Antibody Fv substitutions against a Bacillaceae sulfurtransferase

The binder, an antibody Fv, covers a surface of this sulfurtransferase made of a short strand, helical segments and nearby loops. Aromatic and aliphatic side chains lie there among polar and charged ones.

Target sequence: MVFYILIAAIITFYSYQRYAPVLGVYKVNDYSVFEKEFILDLRDYQTTAKEPINNSINIPYAYLKRFYKEIPTNKLMIIATDSVEKNLAIRFLIKKKFKVTGYLIKVNLKN

Starting Fv: VH: QVQLVQSGAEVKKPGASVKVSCETSGYILFIPMISWVRQAPGHGLEWMGWIFPIFGIENYAQKLQGRVTMTTDTSTSTAYMELRSLRSDDTAVYYCARGLPSTFSADYWGQGTLVTVSS VL: DIQMTQSPSSVSASVGDRVTITCRASQGIKYYRAWFQHKPGKAPKLLIYALSFRFSGVPSRFSGSGSGTDFTLTISSLQPEDFATYYCQQGNFSGGTFGQGTRLEIK

The two are predicted to dock like this:
């Protein structure tokens, strides 16, 4: 009984981190909002080389925990590949004292 | 502290090859990107190529395609640049530099390696 | 390959002067823009990355800006230690290109 409850609590916690939206961070549909904000692009390098975004930096999500200190400002918008990546990235960035004002979802380009 | 130490100066004949080493050290054992840049006497900096060990990918300057190979050995934390079929206009100081993967800007540079190509 | 043209090729200025160096790309699509200082006998030194952000330890008199195909390095009050050659760079994952350099000489 107790062992089962602890496992369920762990699963619930990790599911919350992945699937629960982050309040106060809004989806945008248009790059025009991004022209005034610093942009962190979480897509892979192959995608960003073929579909570049002006005035952005690129840290693929898999490397965000390693390279977030390269981000030169604490206020930014993000481009993420899906909702799980978005939620995880925003929570990490907020924990590191960044202000994430919005996000856009764009999938990686396929070969 | 990150440090890049390059191999010593070399004198080569036209048609030969040169392989410059770049040993990285410091608390960061992971090399996200290494750039190679050269400067011929009286000229500016020339980008030669980038290697991304984390992705197993390399990109070379178009004028050097077919003559240059960039590699890494993670067990020794060393990057290598090999330039083949040397010509007199390959005489230059060759630099390795560690890149910032978010911006591809080189933050830490090696001391440079003079390669002289003469008959 | 994208060509990068710096102007001026050289500049002679006095301590305290404001100096502006401009770099123009042949195509207006590159995202990662940097400025380097290079002194004889030393490795190049990163000054500005991501268009406008100063690298750690770089004095506040150095600033970067720009849009489209053009971007600039400004030194607001030239100091004696700023005598060097300055290079712009533009690049992304697929490759990079340096400008030809601007030699800054102190009068």
């Amino acid at each position: 009984m107790v062992f089962y409850i602890l496992i369920a609590a762990i699963i619930t916690f990790y599911s919350y981190q992945r699937y629960a939206p982050v309040l106060g961070v809004y989806k945008v549909n248009d790059y025009s909002v991004f022209e005034k904000e610093f942009i962190l692009d979480l897509r892979d390098y192959q995608t960003t080389a073929k579909e570049p975004i002006n005035n952005s930096i690129n840290i693929p999500y898999a490397y965000l925990k390693r390279f977030y200190k390269e981000i030169p400002t604490n206020k930014l918008m993000i481009i993420a590949t899906d909702s799980v990546e978005k939620n995880l990235a925003i929570r990490f960035l907020i924990k590191k004292k960044f202000k994430v004002t919005g996000y856009l979802i764009k999938v990686n380009l396929k070969n | 502290q990150v440090q890049l130490v390059q191999s010593g100066a070399e004198v080569k004949k036209p048609g030969a090859s040169v392989k410059v080493s770049c040993e990285t050290s410091g608390y960061i054992l992971f090399i996200p990107m290494i750039s190679w840049v050269r400067q011929a006497p009286g000229h500016g900096l020339e980008w030669m190529g980038w290697i991304f060990p984390i992705f197993g990918i390399e990109n070379y300057a178009q004028k050097l395609q077919g003559r240059v190979t960039m590699t890494t050995d993670t067990s020794t934390s060393t990057a290598y640049m090999e330039l083949r079929s040397l010509r007199s206009d390959d005489t230059a100081v060759y630099y390795c530099a560690r890149g910032l993967p978010s911006t591809f800007s080189a933050d830490y540079w090696g001391q440079g390696t003079l390669v002289t190509v003469s008959s | 390959d994208i060509q990068m043209t710096q102007s001026p090729s050289s500049v002679s200025a006095s301590v305290g002067d404001r100096v502006t160096i401009t770099c123009r790309a042949s195509q207006g699509i590159k995202y990662y823009r940097a400025w380097f200082q290079h002194k004889p006998g030393k490795a190049p030194k990163l000054l500005i990355y991501a268009l406008s952000f100063r690298f750690s330890g770089v004095p506040s008199r150095f600033s970067g800006s720009g849009s489209g195909t053009d971007f600039t390095l400004t030194i607001s009050s030239l100091q004696p230690e700023d005598f060097a050659t300055y290079y712009c760079q533009q690049g992304n994952f697929s490759g990079g290109t340096f400008g030809q350099g601007t030699r800054l000489e102190i009068k």

All structures and binding outcomes here come from computation, not experiment. Numbering is sequential along each chain, and residues without a heavy-chain or light-chain label belong to the target. Each mutant is compared with the parent sequence, the best design up to that point.

At the start, heavy-chain CDR-H3 lies against Y45, I57 to I59, F67 and E70, while CDR-H2 meets Y45 and Y63. The light-chain loops reach A49, S56 and the patch around P72.

Heavy-chain S102D with light-chain F53L has a negative predicted effect. The serine hydrogen-bonds to E70, which an aspartate could repel, and the phenylalanine rests against F38, P72 and T73. The mutant has no reliable pose, so its contacts are unknown.

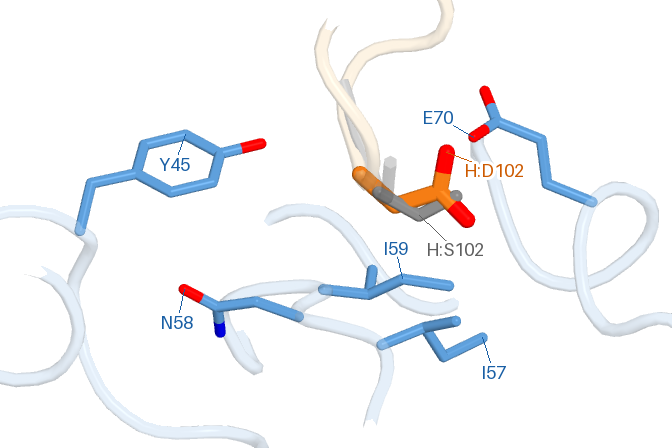
Heavy-chain S102D overlaid on the parent pose near I57, N58 and E70, with the old side chain gray, the new one orange and target residues blue. Each close-up shows one of several predicted models, with close polar atoms joined by dashes; the text follows the consensus of the predictions, so the two can differ.

For heavy-chain L100F with light-chain F53L, the predicted effect is negative. A ring replaces the leucine lying against E70, and the ring beside P72 is again removed. Either could matter, as the model cannot place this mutant with confidence.

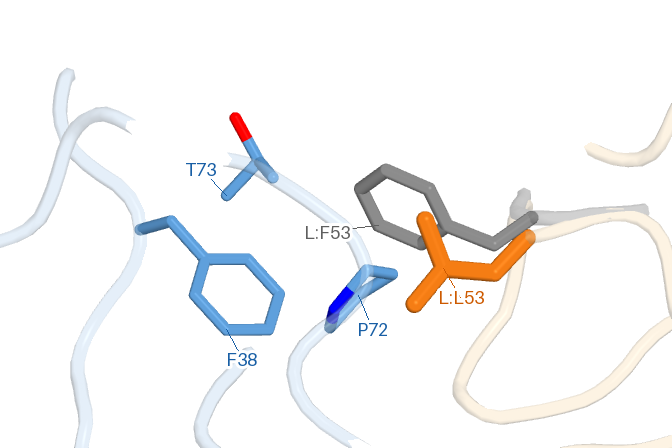
Light-chain F53L overlaid on the parent pose beside F38, P72 and T73.

Heavy-chain L100K plus light-chain Y32L and F93H has a neutral predicted effect, and the parent stays. Lysine could complement E70, while the light-chain substitutions alter rings touching S56, I57, Y45, Q46 and A49. The pose is too uncertain to show any trade-off.

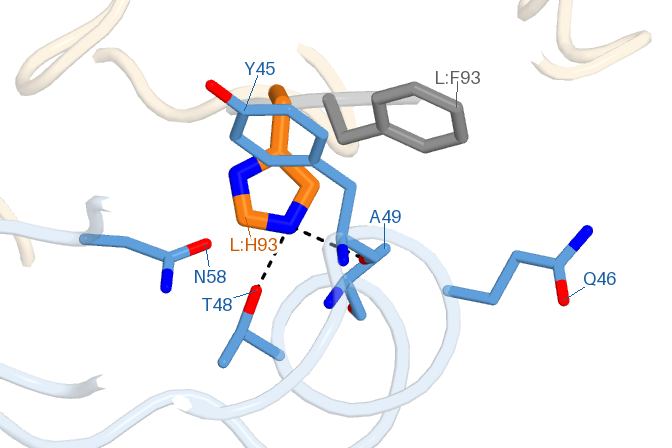
Light-chain F93H with Y45, Q46 and A49.

The predicted effect of heavy-chain S102K with light-chain Y32S is negative. Lysine offers E70 an opposite charge but may be too long for the serine's place against I57 and I59, and light-chain position 32 loses its ring. No dependable pose confirms this.

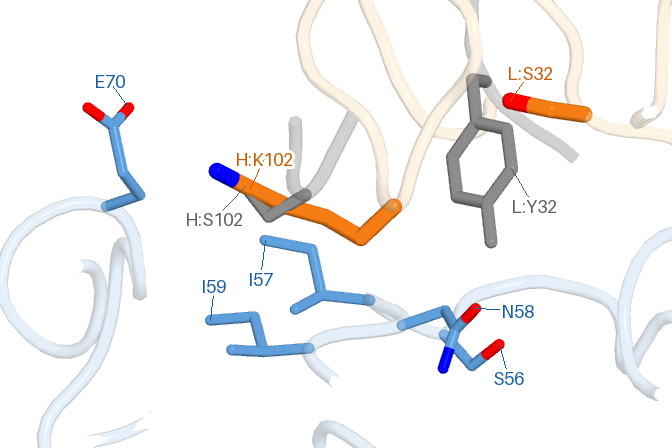
Heavy-chain S102K and light-chain Y32S near S56, I57 and E70.

Combining heavy-chain I54L and F104M with light-chain Y32G gives a neutral predicted effect, leaving the parent in place. The old residues touch Y63, Y45 and the S56–I57 pair, respectively. Both heavy-chain replacements remain hydrophobic, but their contacts are unresolved.

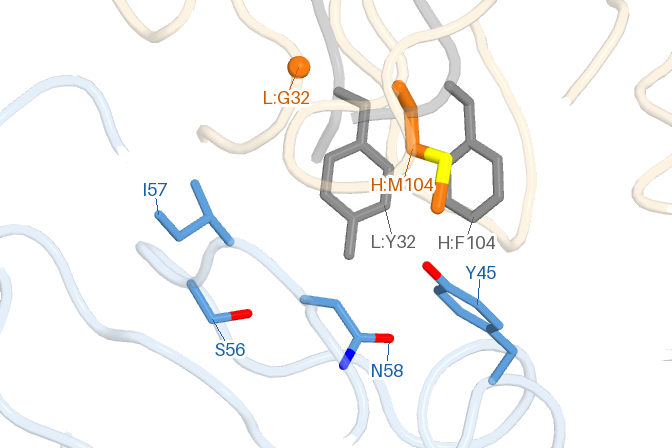
Light-chain Y32G and heavy-chain F104M near Y45, S56 and I57.

With heavy-chain P101V and light-chain F93Y, the predicted effect is strongly positive. Valine keeps the backbone hydrogen bond to Y45 and the contact with F67, and adds a backbone bond to E70, plausibly through the amide hydrogen that proline lacks. The tyrosine retains Y45 and A49 but loses Q46, while light-chain I29 and K30 gain P52 and N55. Neither substitution is isolated, and both enter the parent sequence.

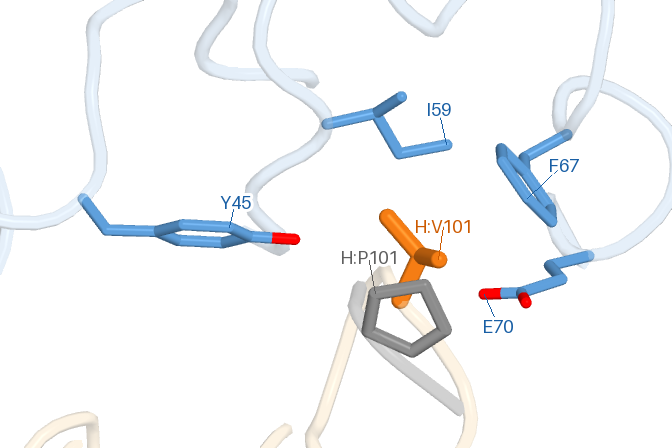
Heavy-chain P101V among Y45, F67 and E70.

Heavy-chain S102H with light-chain A50V has a strongly negative predicted effect. Both enlarge small residues, the serine bonded to N58 and E70 and an alanine grazing P72. Crowding is possible, though the pose is uncertain.

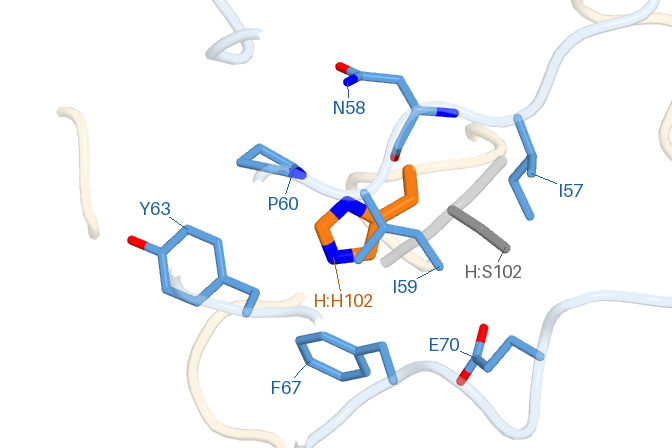
Heavy-chain S102H near I57, N58, I59 and E70.

For heavy-chain F30T and F55D with light-chain Y31R, the predicted effect is neutral, so the parent is kept. Threonine swaps packing on R66 for a hydrogen bond. Aspartate bonds to Y63 but gives up the ring's packing on Y45, P60 and Y63. Arginine loses the tyrosine's contacts with F38 and N55 to I57. Polar gains may offset lost packing.

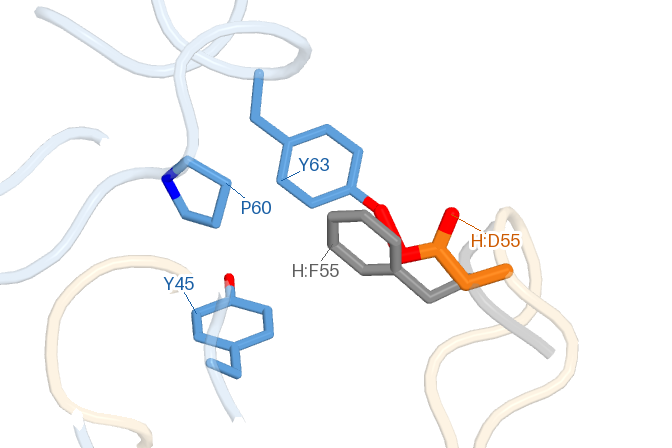
Heavy-chain F55D with Y45, P60 and Y63.

Heavy-chain S102L and F104Y together have a negative predicted effect. Leucine reaches I71 but loses the side-chain hydrogen bond to E70 and the backbone pairing with N58. The tyrosine only brushes Y45, where the phenylalanine packed, and heavy-chain V101 loses its bond to Y45. Extra hydrophobic contact apparently does not compensate.

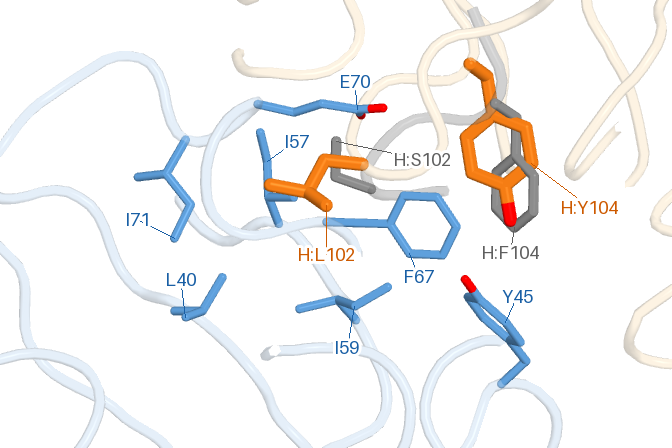
Heavy-chain S102L and F104Y near Y45, I59, E70 and I71.

The predicted effect of heavy-chain S102Y and F104Y with light-chain Y32V is strongly negative. A large ring replaces the serine beside E70, a hydroxyl is added near Y45, and a marginal contact with the strand is shortened. Without a trustworthy pose, crowding remains a guess.

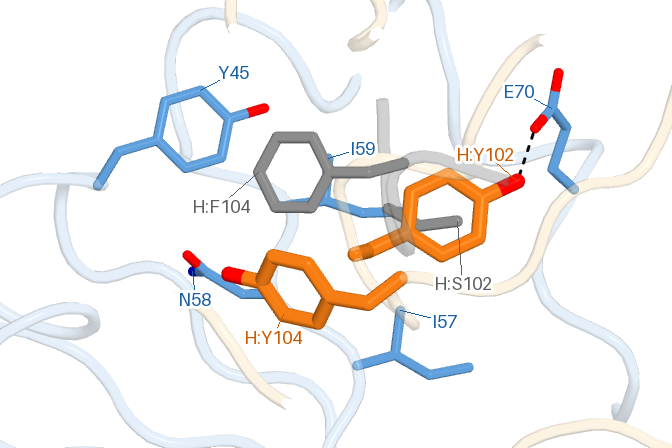
Heavy-chain S102Y and F104Y near Y45, I57 and E70.

Pairing heavy-chain L29F with F55V gives a negative predicted effect. Heavy-chain position 29 makes no steady contact either way. Valine only skims Y45 and Q46, perhaps too short to replace the ring's packing on Y45, P60 and Y63, and heavy-chain F30 leaves R66.

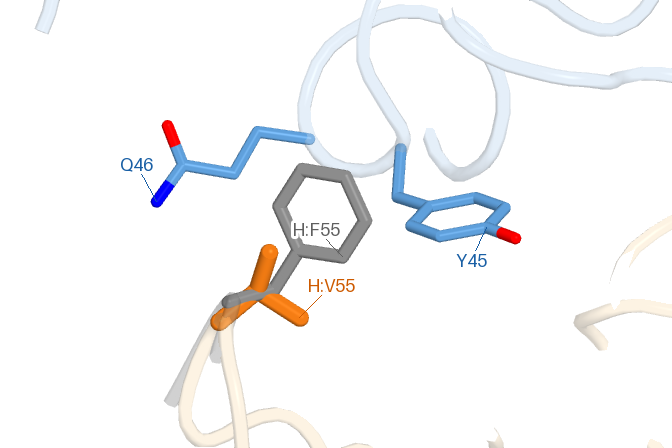
Heavy-chain F55V near Y45 and Q46, with the parent overlaid on the new pose.

For heavy-chain T103N with light-chain I29V and Y31W, the predicted effect is strongly negative. Asparagine largely loses the threonine's contact with I57, valine shifts from P52 to N54, and tryptophan keeps none of the tyrosine's contacts. Looser packing along the strand may contribute.

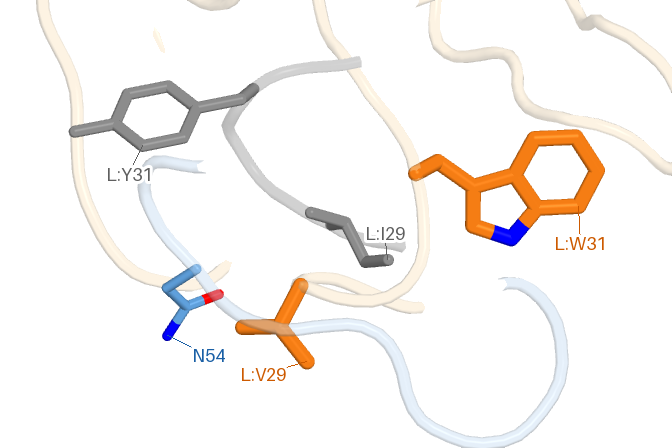
Light-chain Y31W and I29V with N54, the parent overlaid on the new pose.

Heavy-chain F55E with light-chain Y31R and S94E has a positive predicted effect. The heavy-chain glutamate hydrogen-bonds to Y63 and, unlike the shorter aspartate, still packs against Y45 and Y63. Arginine again has no steady partner, and light-chain E94 just reaches A49. Light-chain K30 trades N55 for P52, and light-chain Y32 settles on I57. Glutamate's reach is a plausible but unisolated cause, and all three substitutions join the parent sequence.

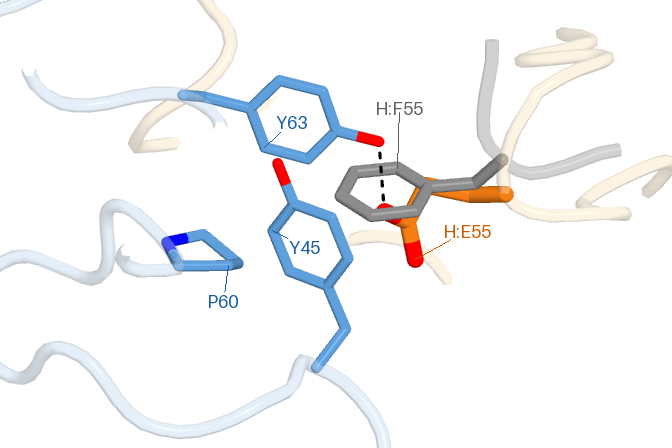
Heavy-chain F55E with Y45, P60 and Y63.

With heavy-chain I31D and I54L plus light-chain F53Y, the predicted effect is negative. Aspartate, like the isoleucine before it, has no steady contact, leucine stays marginal near Y63, and tyrosine keeps F38, P72 and T73. Heavy-chain E55 loses Y45, but the contacts otherwise explain little.

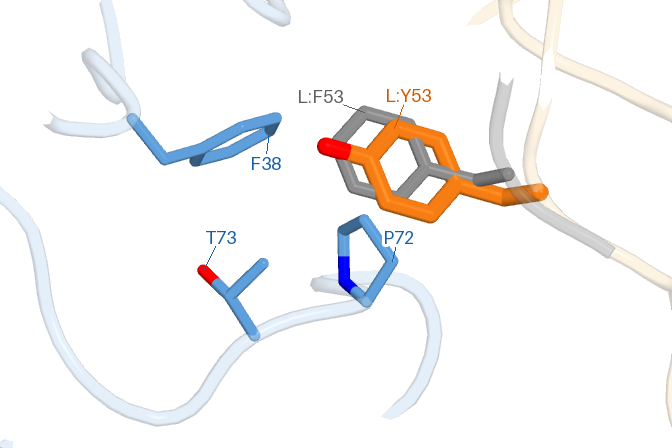
Light-chain F53Y against F38, P72 and T73.

The predicted effect is strongly negative for heavy-chain F104Y with light-chain N92V. Tyrosine still lies against Y45, and valine loses only a faint contact with A49. These small changes do not account for the size of the drop.

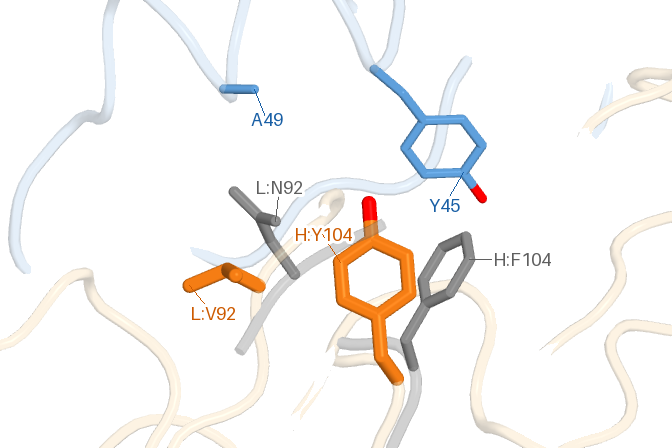
Heavy-chain F104Y and light-chain N92V near Y45 and A49.

Heavy-chain V101K with light-chain F53Y gives a strongly negative predicted effect. Lysine keeps both backbone bonds and adds packing on Y45, the tyrosine's contacts are unchanged, and heavy-chain E55 loses Y45. A charge among the rings of Y45, Y63 and F67 may be costly.

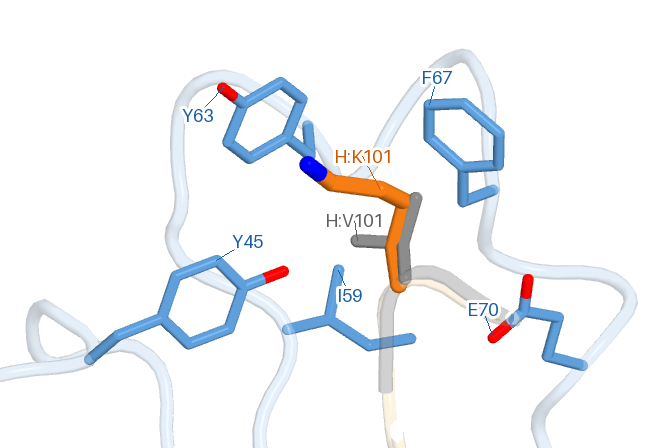
Heavy-chain V101K among Y45, Y63, F67 and E70.

For heavy-chain F30T and F52W with light-chain Y93F, the predicted effect is negative. Threonine gives up R66 and F67, this time without a hydrogen bond, which may contribute. Both new rings keep their predecessors' contacts around Y45. Light-chain R31 gains a salt bridge to D41 but approaches the like-charged R43.

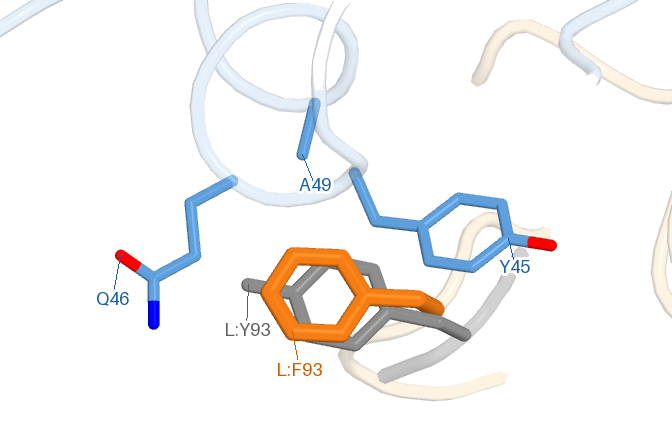
Light-chain Y93F against Y45, Q46 and A49.

Heavy-chain I54F and L100W have a strongly negative predicted effect. Phenylalanine improves on a slight contact with Y63, and tryptophan still touches E70. Light-chain R31 gains hydrogen bonds, but light-chain Y49 loses its bond to the E70 backbone and light-chain Y32 leaves I57, suggesting that the added bulk shifts the interface.

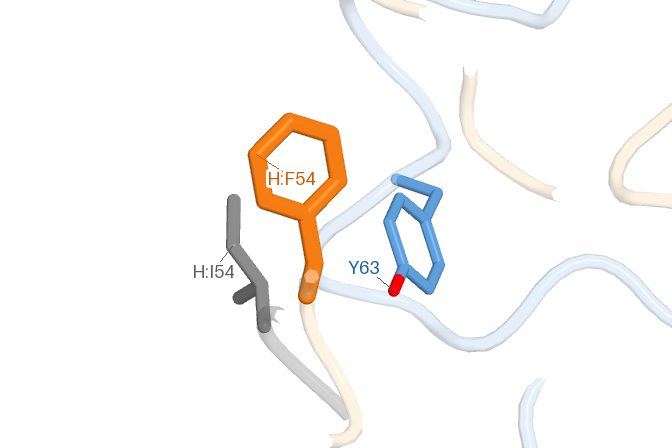
Heavy-chain I54F beside Y63.

The best design carries heavy-chain F55E and P101V with light-chain Y31R, F93Y and S94E. Its modelled interface is confident, and its predicted binding is far better than that of the start.

Final Fv: VH: QVQLVQSGAEVKKPGASVKVSCETSGYILFIPMISWVRQAPGHGLEWMGWIFPIEGIENYAQKLQGRVTMTTDTSTSTAYMELRSLRSDDTAVYYCARGLVSTFSADYWGQGTLVTVSS VL: DIQMTQSPSSVSASVGDRVTITCRASQGIKRYRAWFQHKPGKAPKLLIYALSFRFSGVPSRFSGSGSGTDFTLTISSLQPEDFATYYCQQGNYEGGTFGQGTRLEIK

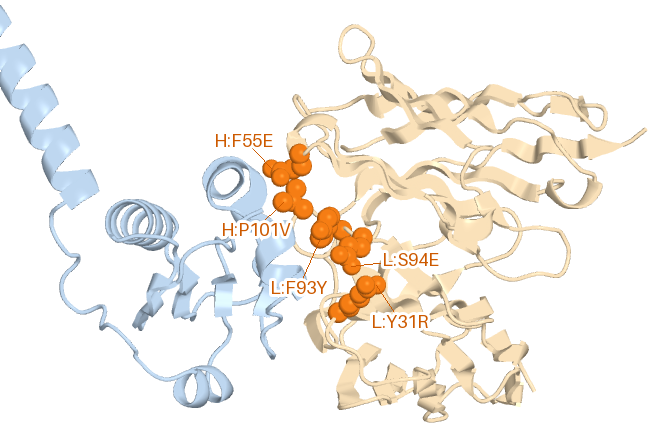
The final complex, target pale blue and binder pale orange, with substituted side chains as orange spheres.

Because every mutant combines substitutions, the preferences at single positions are inferences. The predictions favor a compact CDR-H3 bonded to Y45 and E70. Heavy-chain position 101 suits valine, nonpolar and with a free backbone amide, and heavy-chain position 102 suits a small serine that can hydrogen-bond to E70. Every mutant replacing that serine fares worse.

Around this core, the predictions favor aromatic rings: heavy-chain F52 and F104 and light-chain Y93 on Y45, heavy-chain F30 on R66 and F67, light-chain Y32 on I57, and light-chain F53 on F38, P72 and T73. Heavy-chain position 55 suits a long polar side chain that both packs against and bonds to Y63. The predictions weigh against aromatic bulk at heavy-chain position 100, lysine at heavy-chain position 101, tyrosine at heavy-chain position 104, and leucine or tyrosine at light-chain position 53.